User: How can a small protein cover a site that combines an exposed strand edge, greasy helix faces and scattered charges, without stranding polar groups away from water? The target is a bacterial plasmid stabilization system protein, and the binder is a 91-residue minibinder.

Target: MKIQWSPVALDRASECAAYIAVDKPAAAKDWIYELFDSVGLLASTPYMGRVVPELNNARYREILFGNYRVIYSIKAEHIEILTIRGVRQILASEKFD

Starting binder: MERIIELIKSLADPNIDMEIKAEGGVTRVTVEYNNFALAVTFEFDGDELSAFIELVKEKEGATPEERKDSDAKLEWFLIRMAAAVIRLFRQ

Predicted structure:
């Protein structure tokens, strides 16, 4: 399956990496590499993430990546990366399409 | 579209070779470093933007360390480009 990144997910990934880079530029690059590697596993194993518990909707899944949650949805021909949130953030008030 | 292509060109890095192909609502940027290449394809549909990232080229006989180093550099470059494109698109 192909991995499609929403603009929100790309912007969040960039923000997270930029935050790390303030103090640790090499770690920011490693973080991006590892994020892309982890997300890439979804192409062959789409159901590896758990259903997002607070959304009450089986269409939305997540994988854990450090202190972040990568929220995604499985579509007919691709995986859509919807957003990246902190592990303590609540998603109940958000809509994803 | 022309402003997005100009932005992408302005982000050029002397160590990374870049090729841009734009047609209709689709812009494909191919970046190469150390005989590794990745491409991002931006698709614009009204107010929506999406991106596909794919491996284009691998150096023959590369060690795992070479793959990680090259992929990290290219992915870091692509994520920064994508963020800039998104911010311009939203303006």
């Amino acid at each position: 399956m192909k991995i499609q990144w929403s603009p929100v997910a790309l912007d969040r990934a960039s923000e997270c990496a930029a935050y790390i880079a303030v103090d640790k530029p090499a770690a920011a690059k490693d973080w991006i590499y590892e994020l892309f590697d982890s997300v890439g596993l979804l192409a062959s194993t789409p159901y590896m993430g758990r259903v997002v518990p607070e959304l009450n909707n089986a269409r939305y899944r997540e994988i854990l990546f450090g202190n972040y949650r990568v929220i995604y949805s499985i579509k007919a021909e691709h995986i859509e990366i919807l957003t990246i949130r902190g592990v303590r953030q609540i998603l109940a008030s958000e809509k994803f399409d | 579209m022309e402003r997005i292509i100009e932005l992408i060109k302005s982000l050029a890095d002397p160590n990374i070779d870049m090729e841009i192909k734009a047609e209709g609502g689709v812009t494909r940027v191919t970046v190469e470093y150390n005989n590794f290449a990745l491409a991002v394809t931006f698709e614009f549909d009204g107010d929506e933007l999406s991106a596909f990232i794919e491996l284009v080229k691998e150096k023959e006989g590369a060690t795992p360390e070479e793959r990680k180093d090259s992929d990290a550099k290219l992915e870091w470059f692509l994520i920064r480009m994508a963020a800039a494109v998104i911010r311009l698109f939203r303006q």

Reply: It has to match both shape and chemistry. The starting binder lays its fourth strand along a target strand and its second helix against the target's helices. All structures and binding effects here are computed predictions, not experimental measurements.

User: What does A72F do in the binder's second helix?

Reply: Predicted binding is far weaker than for the start. Binder Ala72 rests against target Tyr33, and with phenylalanine there is no reliably modelled complex. The ring may simply lack room.

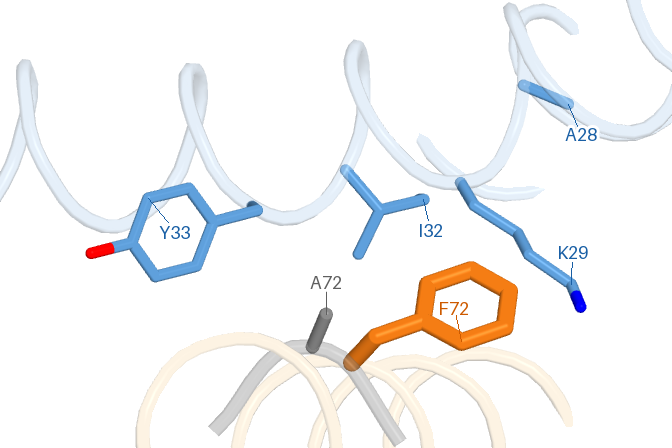
A72F beside target Ala28, Lys29, Ile32 and Tyr33, with the old side chain gray, the new one orange and target residues blue. The close-ups each come from a single predicted structure, whose polar contacts are dashed; the description keeps to bonds found in a majority of the models.

User: And E75F, a turn along that helix?

Reply: It comes out far behind the start in the prediction. Binder Glu75 touches target Phe36, but the variant cannot be placed with confidence, so contacts cannot explain the loss.

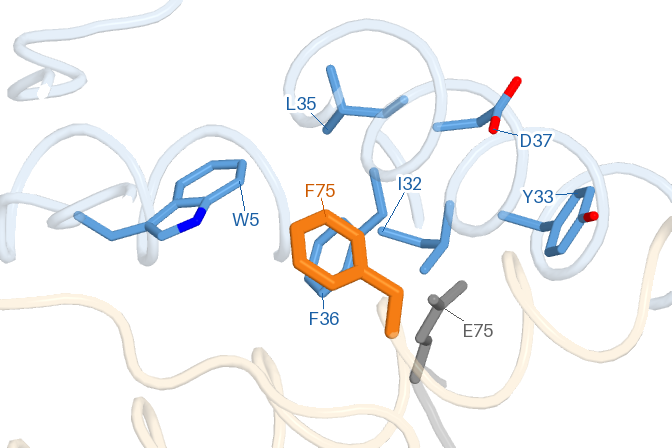
E75F laid onto the earlier design's pose, near target Trp5, Ile32, Tyr33 and Phe36.

User: What about A51V/D71V, in the fourth strand and second helix?

Reply: Computed binding goes up sharply. Binder Val51 keeps the backbone hydrogen bond to target Trp5 and adds contact with target Leu10. Binder Val71 meets target Tyr33 as aspartate did, but a nonpolar group probably suits that ring better. Binder Ser50 and Arg67 also gain hydrogen bonds to target Gln4 and Tyr33, respectively. Neither edit can be credited alone, and both carry forward in the best design so far.

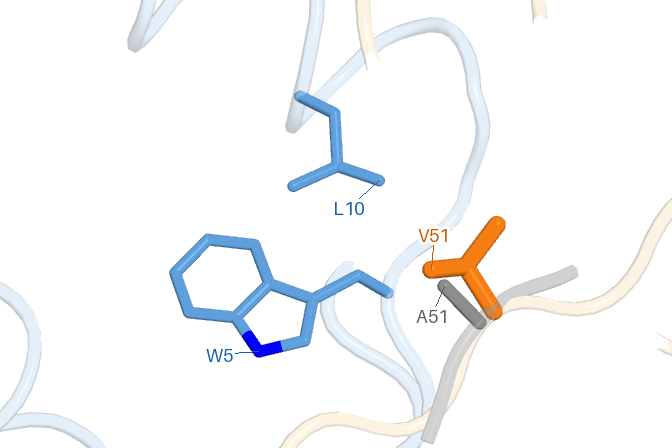
A51V with target Trp5 and Leu10.

User: What does R90Y change, near the binder's C-terminus?

Reply: Predicted binding is about level with the best design so far. Tyrosine leans on target Pro7, which arginine only grazes, and binder Arg87 gains a salt bridge to target Asp11, while binder Ile79 loses target Ser14. Arginine stays.

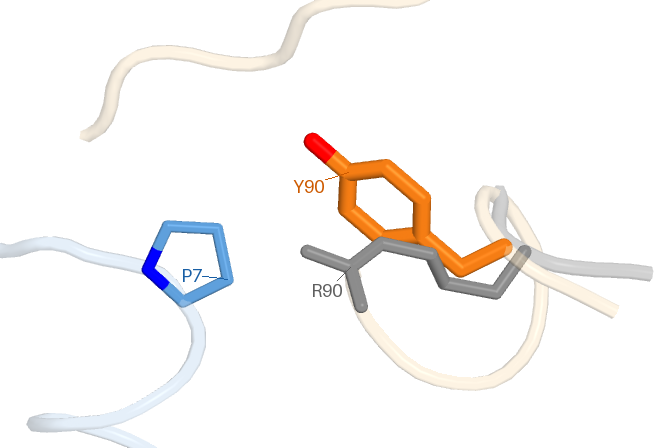
R90Y with target Pro7.

User: How does V51S fare?

Reply: This design is expected to be a weaker binder. Serine keeps the strand pairing and adds a hydrogen bond to the backbone of target Trp5, but gives up target Leu10. The polar bond apparently cannot replace valine's nonpolar bulk, so valine stays.

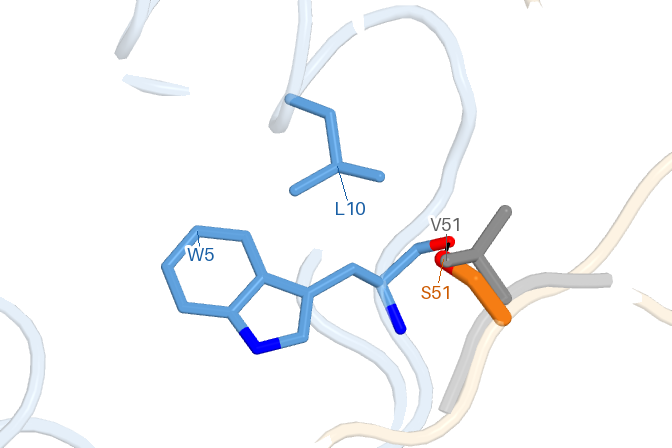
V51S with target Trp5 and Leu10.

User: And I53W/W76F, in the fourth strand and second helix?

Reply: Computed binding goes down steeply. Binder Trp53 keeps target Phe36 but trades target Trp5 for Leu10. The smaller binder Phe76 retains target Ala28 and Lys29 while losing Ala17, Ala21 and Ile32. Uncovering that nonpolar patch may be costly, though either edit could be responsible. Neither is kept.

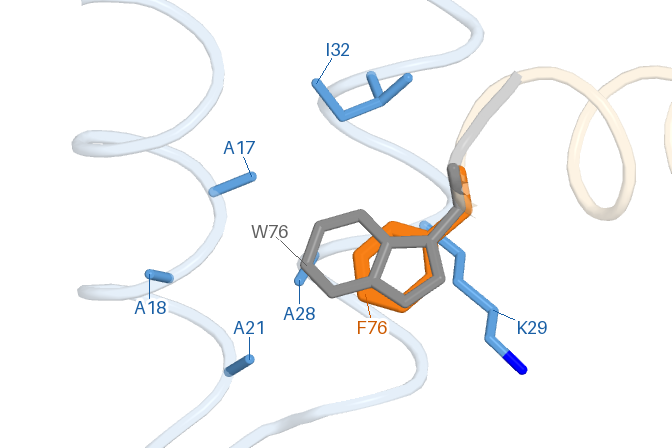
W76F with target Ala17, Ala21, Ala28, Lys29 and Ile32.

User: What does E75F do with A51V/D71V in place?

Reply: It comes out far ahead in the prediction and joins the best design so far. Glutamate lies against target Tyr33 and Phe36, whereas binder Phe75 settles among target Trp5, Ile32, Leu35 and Phe36, a hydrophobic cluster that should favor a ring over a charge. Binder Ile53 also gains a backbone hydrogen bond to target Ile3, and binder Leu38 reaches target Phe36. Since the same edit fares badly in the starting binder, its benefit appears to depend on one or both valines.

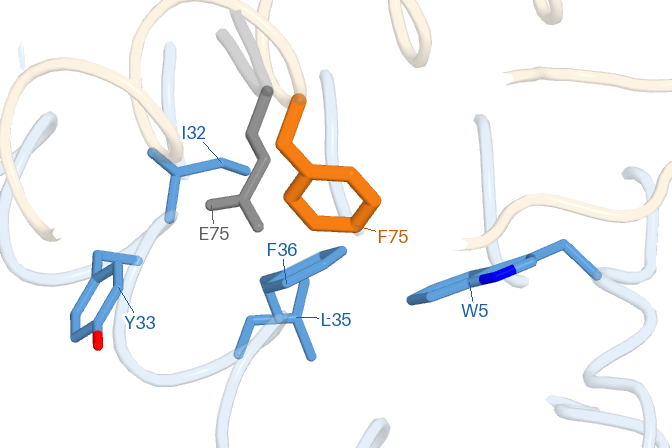
E75F with target Trp5, Ile32, Tyr33, Leu35 and Phe36.

User: What about F75M at the same position?

Reply: Predicted binding is weaker. Methionine still reaches target Trp5, Ile32 and Phe36, but not Leu35. A flexible chain probably fills this hollow less completely than the flat ring, so binder Phe75 stays.

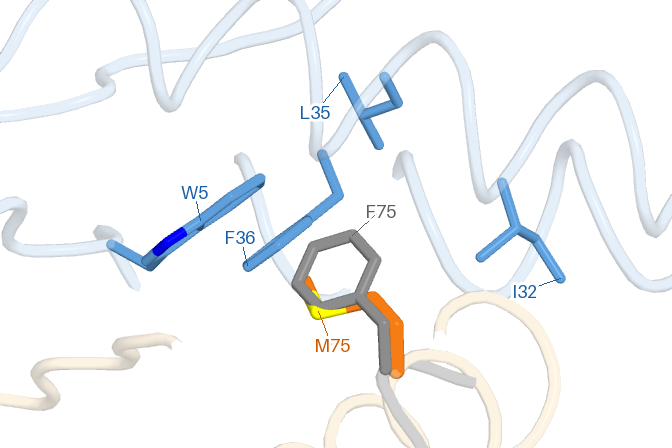
F75M with target Trp5, Ile32, Leu35 and Phe36.

User: And I79Y, a helical turn further on?

Reply: The design is expected to be a much weaker binder and is dropped. Tyrosine touches target Ala13, Ser14 and Ile32, just as isoleucine does. However, binder Phe75, Trp76 and Ala82 lose target Leu35, Ser14 and Leu10, respectively, suggesting that the bigger side chain props the helix away.

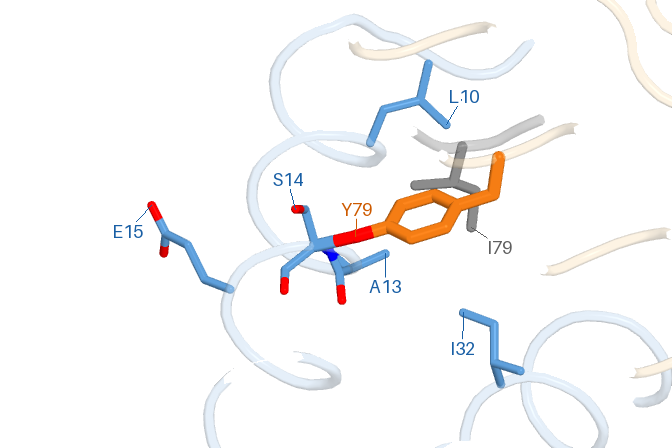
I79Y with target Leu10, Ala13, Ser14 and Ile32.

User: What does E43T/V51H do, in the third and fourth strands?

Reply: It falls far behind in the prediction. Binder Thr43 loses glutamate's faint contact with target Lys2. Binder His51 touches target Gln4 and Trp5 and hydrogen-bonds to the latter's backbone, but the backbone-to-backbone bond and the contact with target Leu10 disappear. Disturbed strand pairing is a plausible cause, although the edits are not separated. Both are dropped.

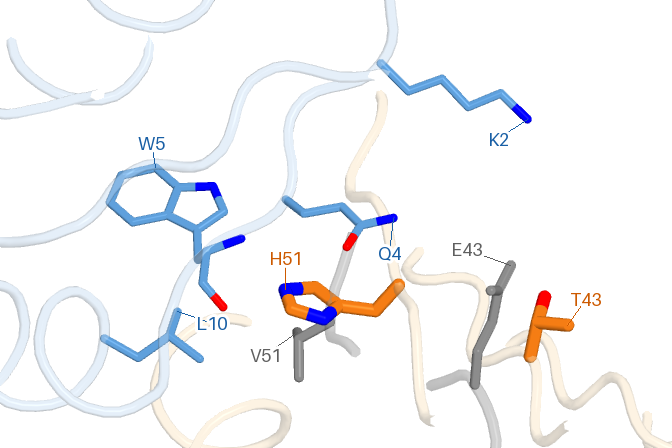
E43T/V51H with target Lys2, Gln4, Trp5 and Leu10.

User: How about I86L, late in the second helix?

Reply: Computed binding is essentially unchanged. Both isomers offer target Pro7 a similar nonpolar surface, and isoleucine stays.

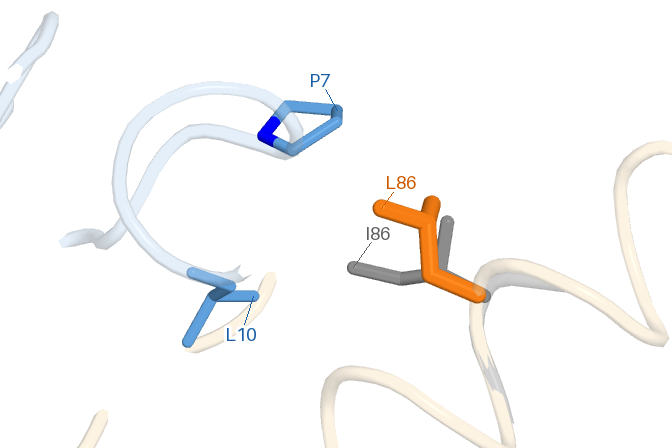
I86L with target Pro7 and Leu10.

User: And D45E, in the third strand?

Reply: Predicted binding holds steady. Neither acid makes lasting contact with the target, so the extra length probably matters little. Aspartate stays.

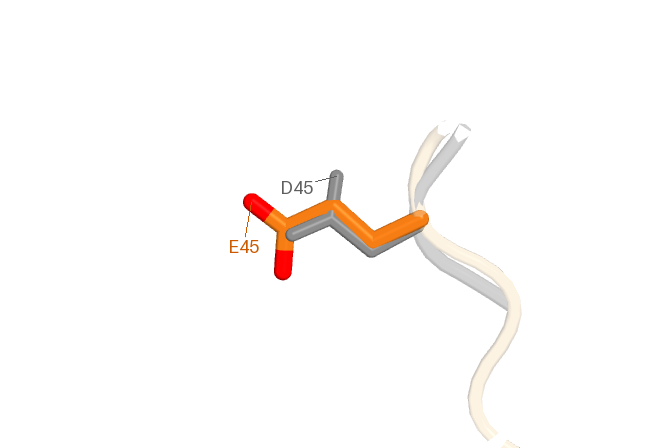
D45E, with no target residue close enough to draw.

User: What happens with V71L/F75W?

Reply: Computed binding goes down a long way. Binder Leu71 keeps target Tyr33 but loses Phe36. Binder Trp75 lies against target Tyr33 and Phe36, no longer reaching Trp5, Ile32 or Leu35. The larger pair seems unable to sit as deeply, though neither edit can be blamed alone, and neither is kept.

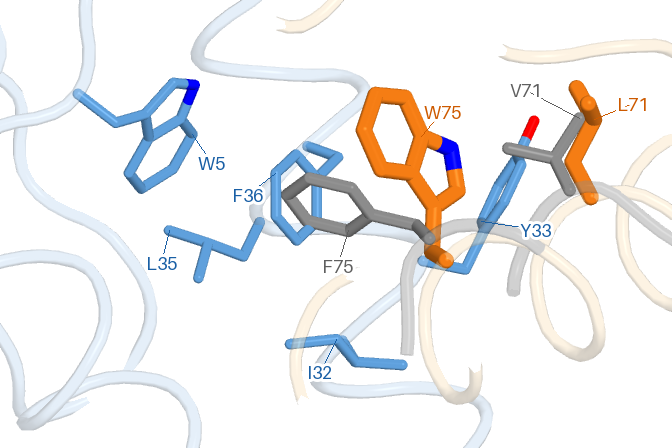
V71L/F75W with target Trp5, Ile32, Tyr33, Leu35 and Phe36.

User: What about V51F?

Reply: It comes out behind in the prediction. Phenylalanine preserves the backbone bond to target Trp5 and the contact with Leu10, and also reaches target Pro7. Meanwhile, binder Arg90 leaves that proline for a salt bridge with target Asp11, and binder Trp76 loses target Ser14. The added bulk may displace the helix, and valine stays.

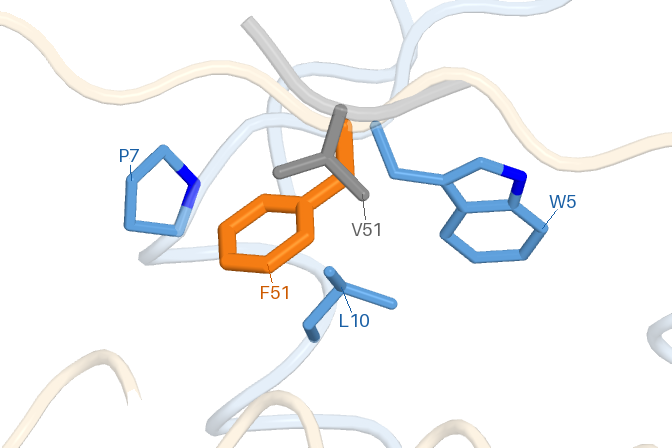
V51F with target Trp5, Pro7 and Leu10.

User: And R80N, in the second helix?

Reply: Predicted binding is much the same. Asparagine hydrogen-bonds to target Ser14, which arginine only brushes, but that bond may merely replace one to water. The edit is not kept.

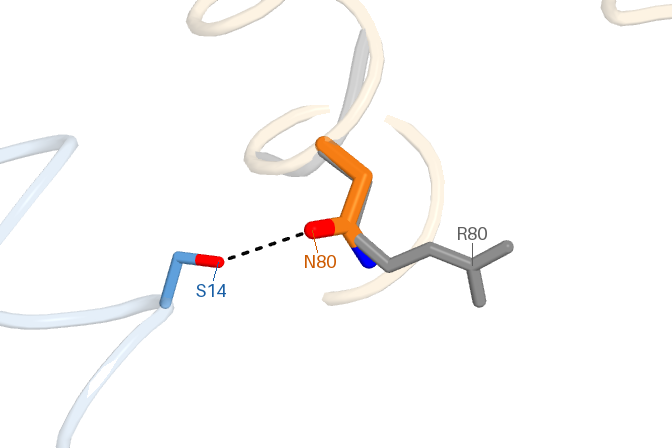
R80N with target Ser14.

User: What does A83R do in the same helix?

Reply: The design is expected to be a stronger binder, and the edit is kept. Alanine scarcely reaches target Asp11. Binder Arg83 stretches along target Leu10, forms a salt bridge with Asp11 and hydrogen-bonds to Ser14. Its hydrocarbon stem and charged tip suit this mixed surface, apparently outweighing the contacts lost between binder Val51 and target Leu10, and between binder Ile79 and target Ala13 and Ser14.

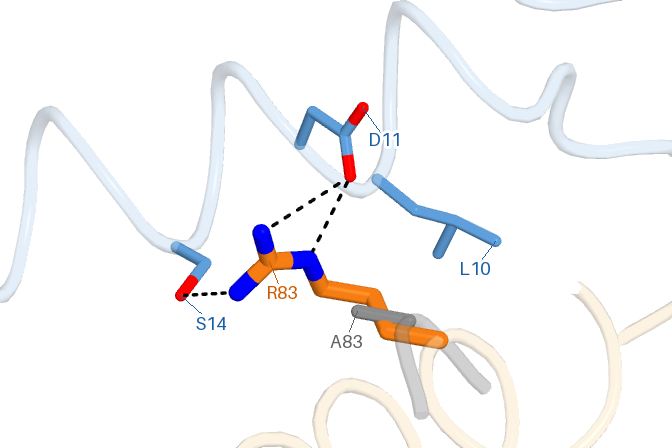
A83R with target Leu10, Asp11 and Ser14.

User: Which design ranks highest overall?

Reply: The one carrying A51V/D71V/E75F/A83R. Its predicted binding is far stronger than the start's, and its interface is modelled with confidence.

Its sequence: MERIIELIKSLADPNIDMEIKAEGGVTRVTVEYNNFALAVTFEFDGDELSVFIELVKEKEGATPEERKDSVAKLFWFLIRMARAVIRLFRQ

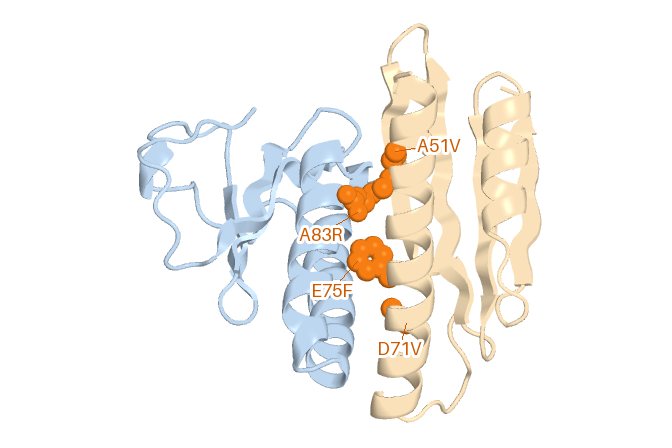
The whole final complex, with the target pale blue, the binder pale orange and side chains that differ from the start as orange spheres.

User: What does this target want from a binder?

Reply: The predictions favor a paired strand beside a closely fitted hydrophobic core. Binder Val51 and Ile53 make backbone bonds to target Trp5 and Ile3, and position 51 prefers compact, nonpolar valine to serine or phenylalanine. Binder Phe75 fills the hollow of target Trp5, Ile32, Leu35 and Phe36 better than methionine, but its benefit appears only with the valine pair at 51 and 71. Around it, the predictions favor keeping binder Ala72 small and Ile79 aliphatic, and possibly the broad ring of Trp76. At the polar rim, they favor a long, positive side chain, binder Arg83, facing target Asp11 and Ser14.

They disfavor phenylalanine at binder position 72, tyrosine at 79, and the paired edits that disturb strand pairing or uncover target Ile32. The edits at binder positions 45, 80, 86 and 90 make little predicted difference, even where they add a contact.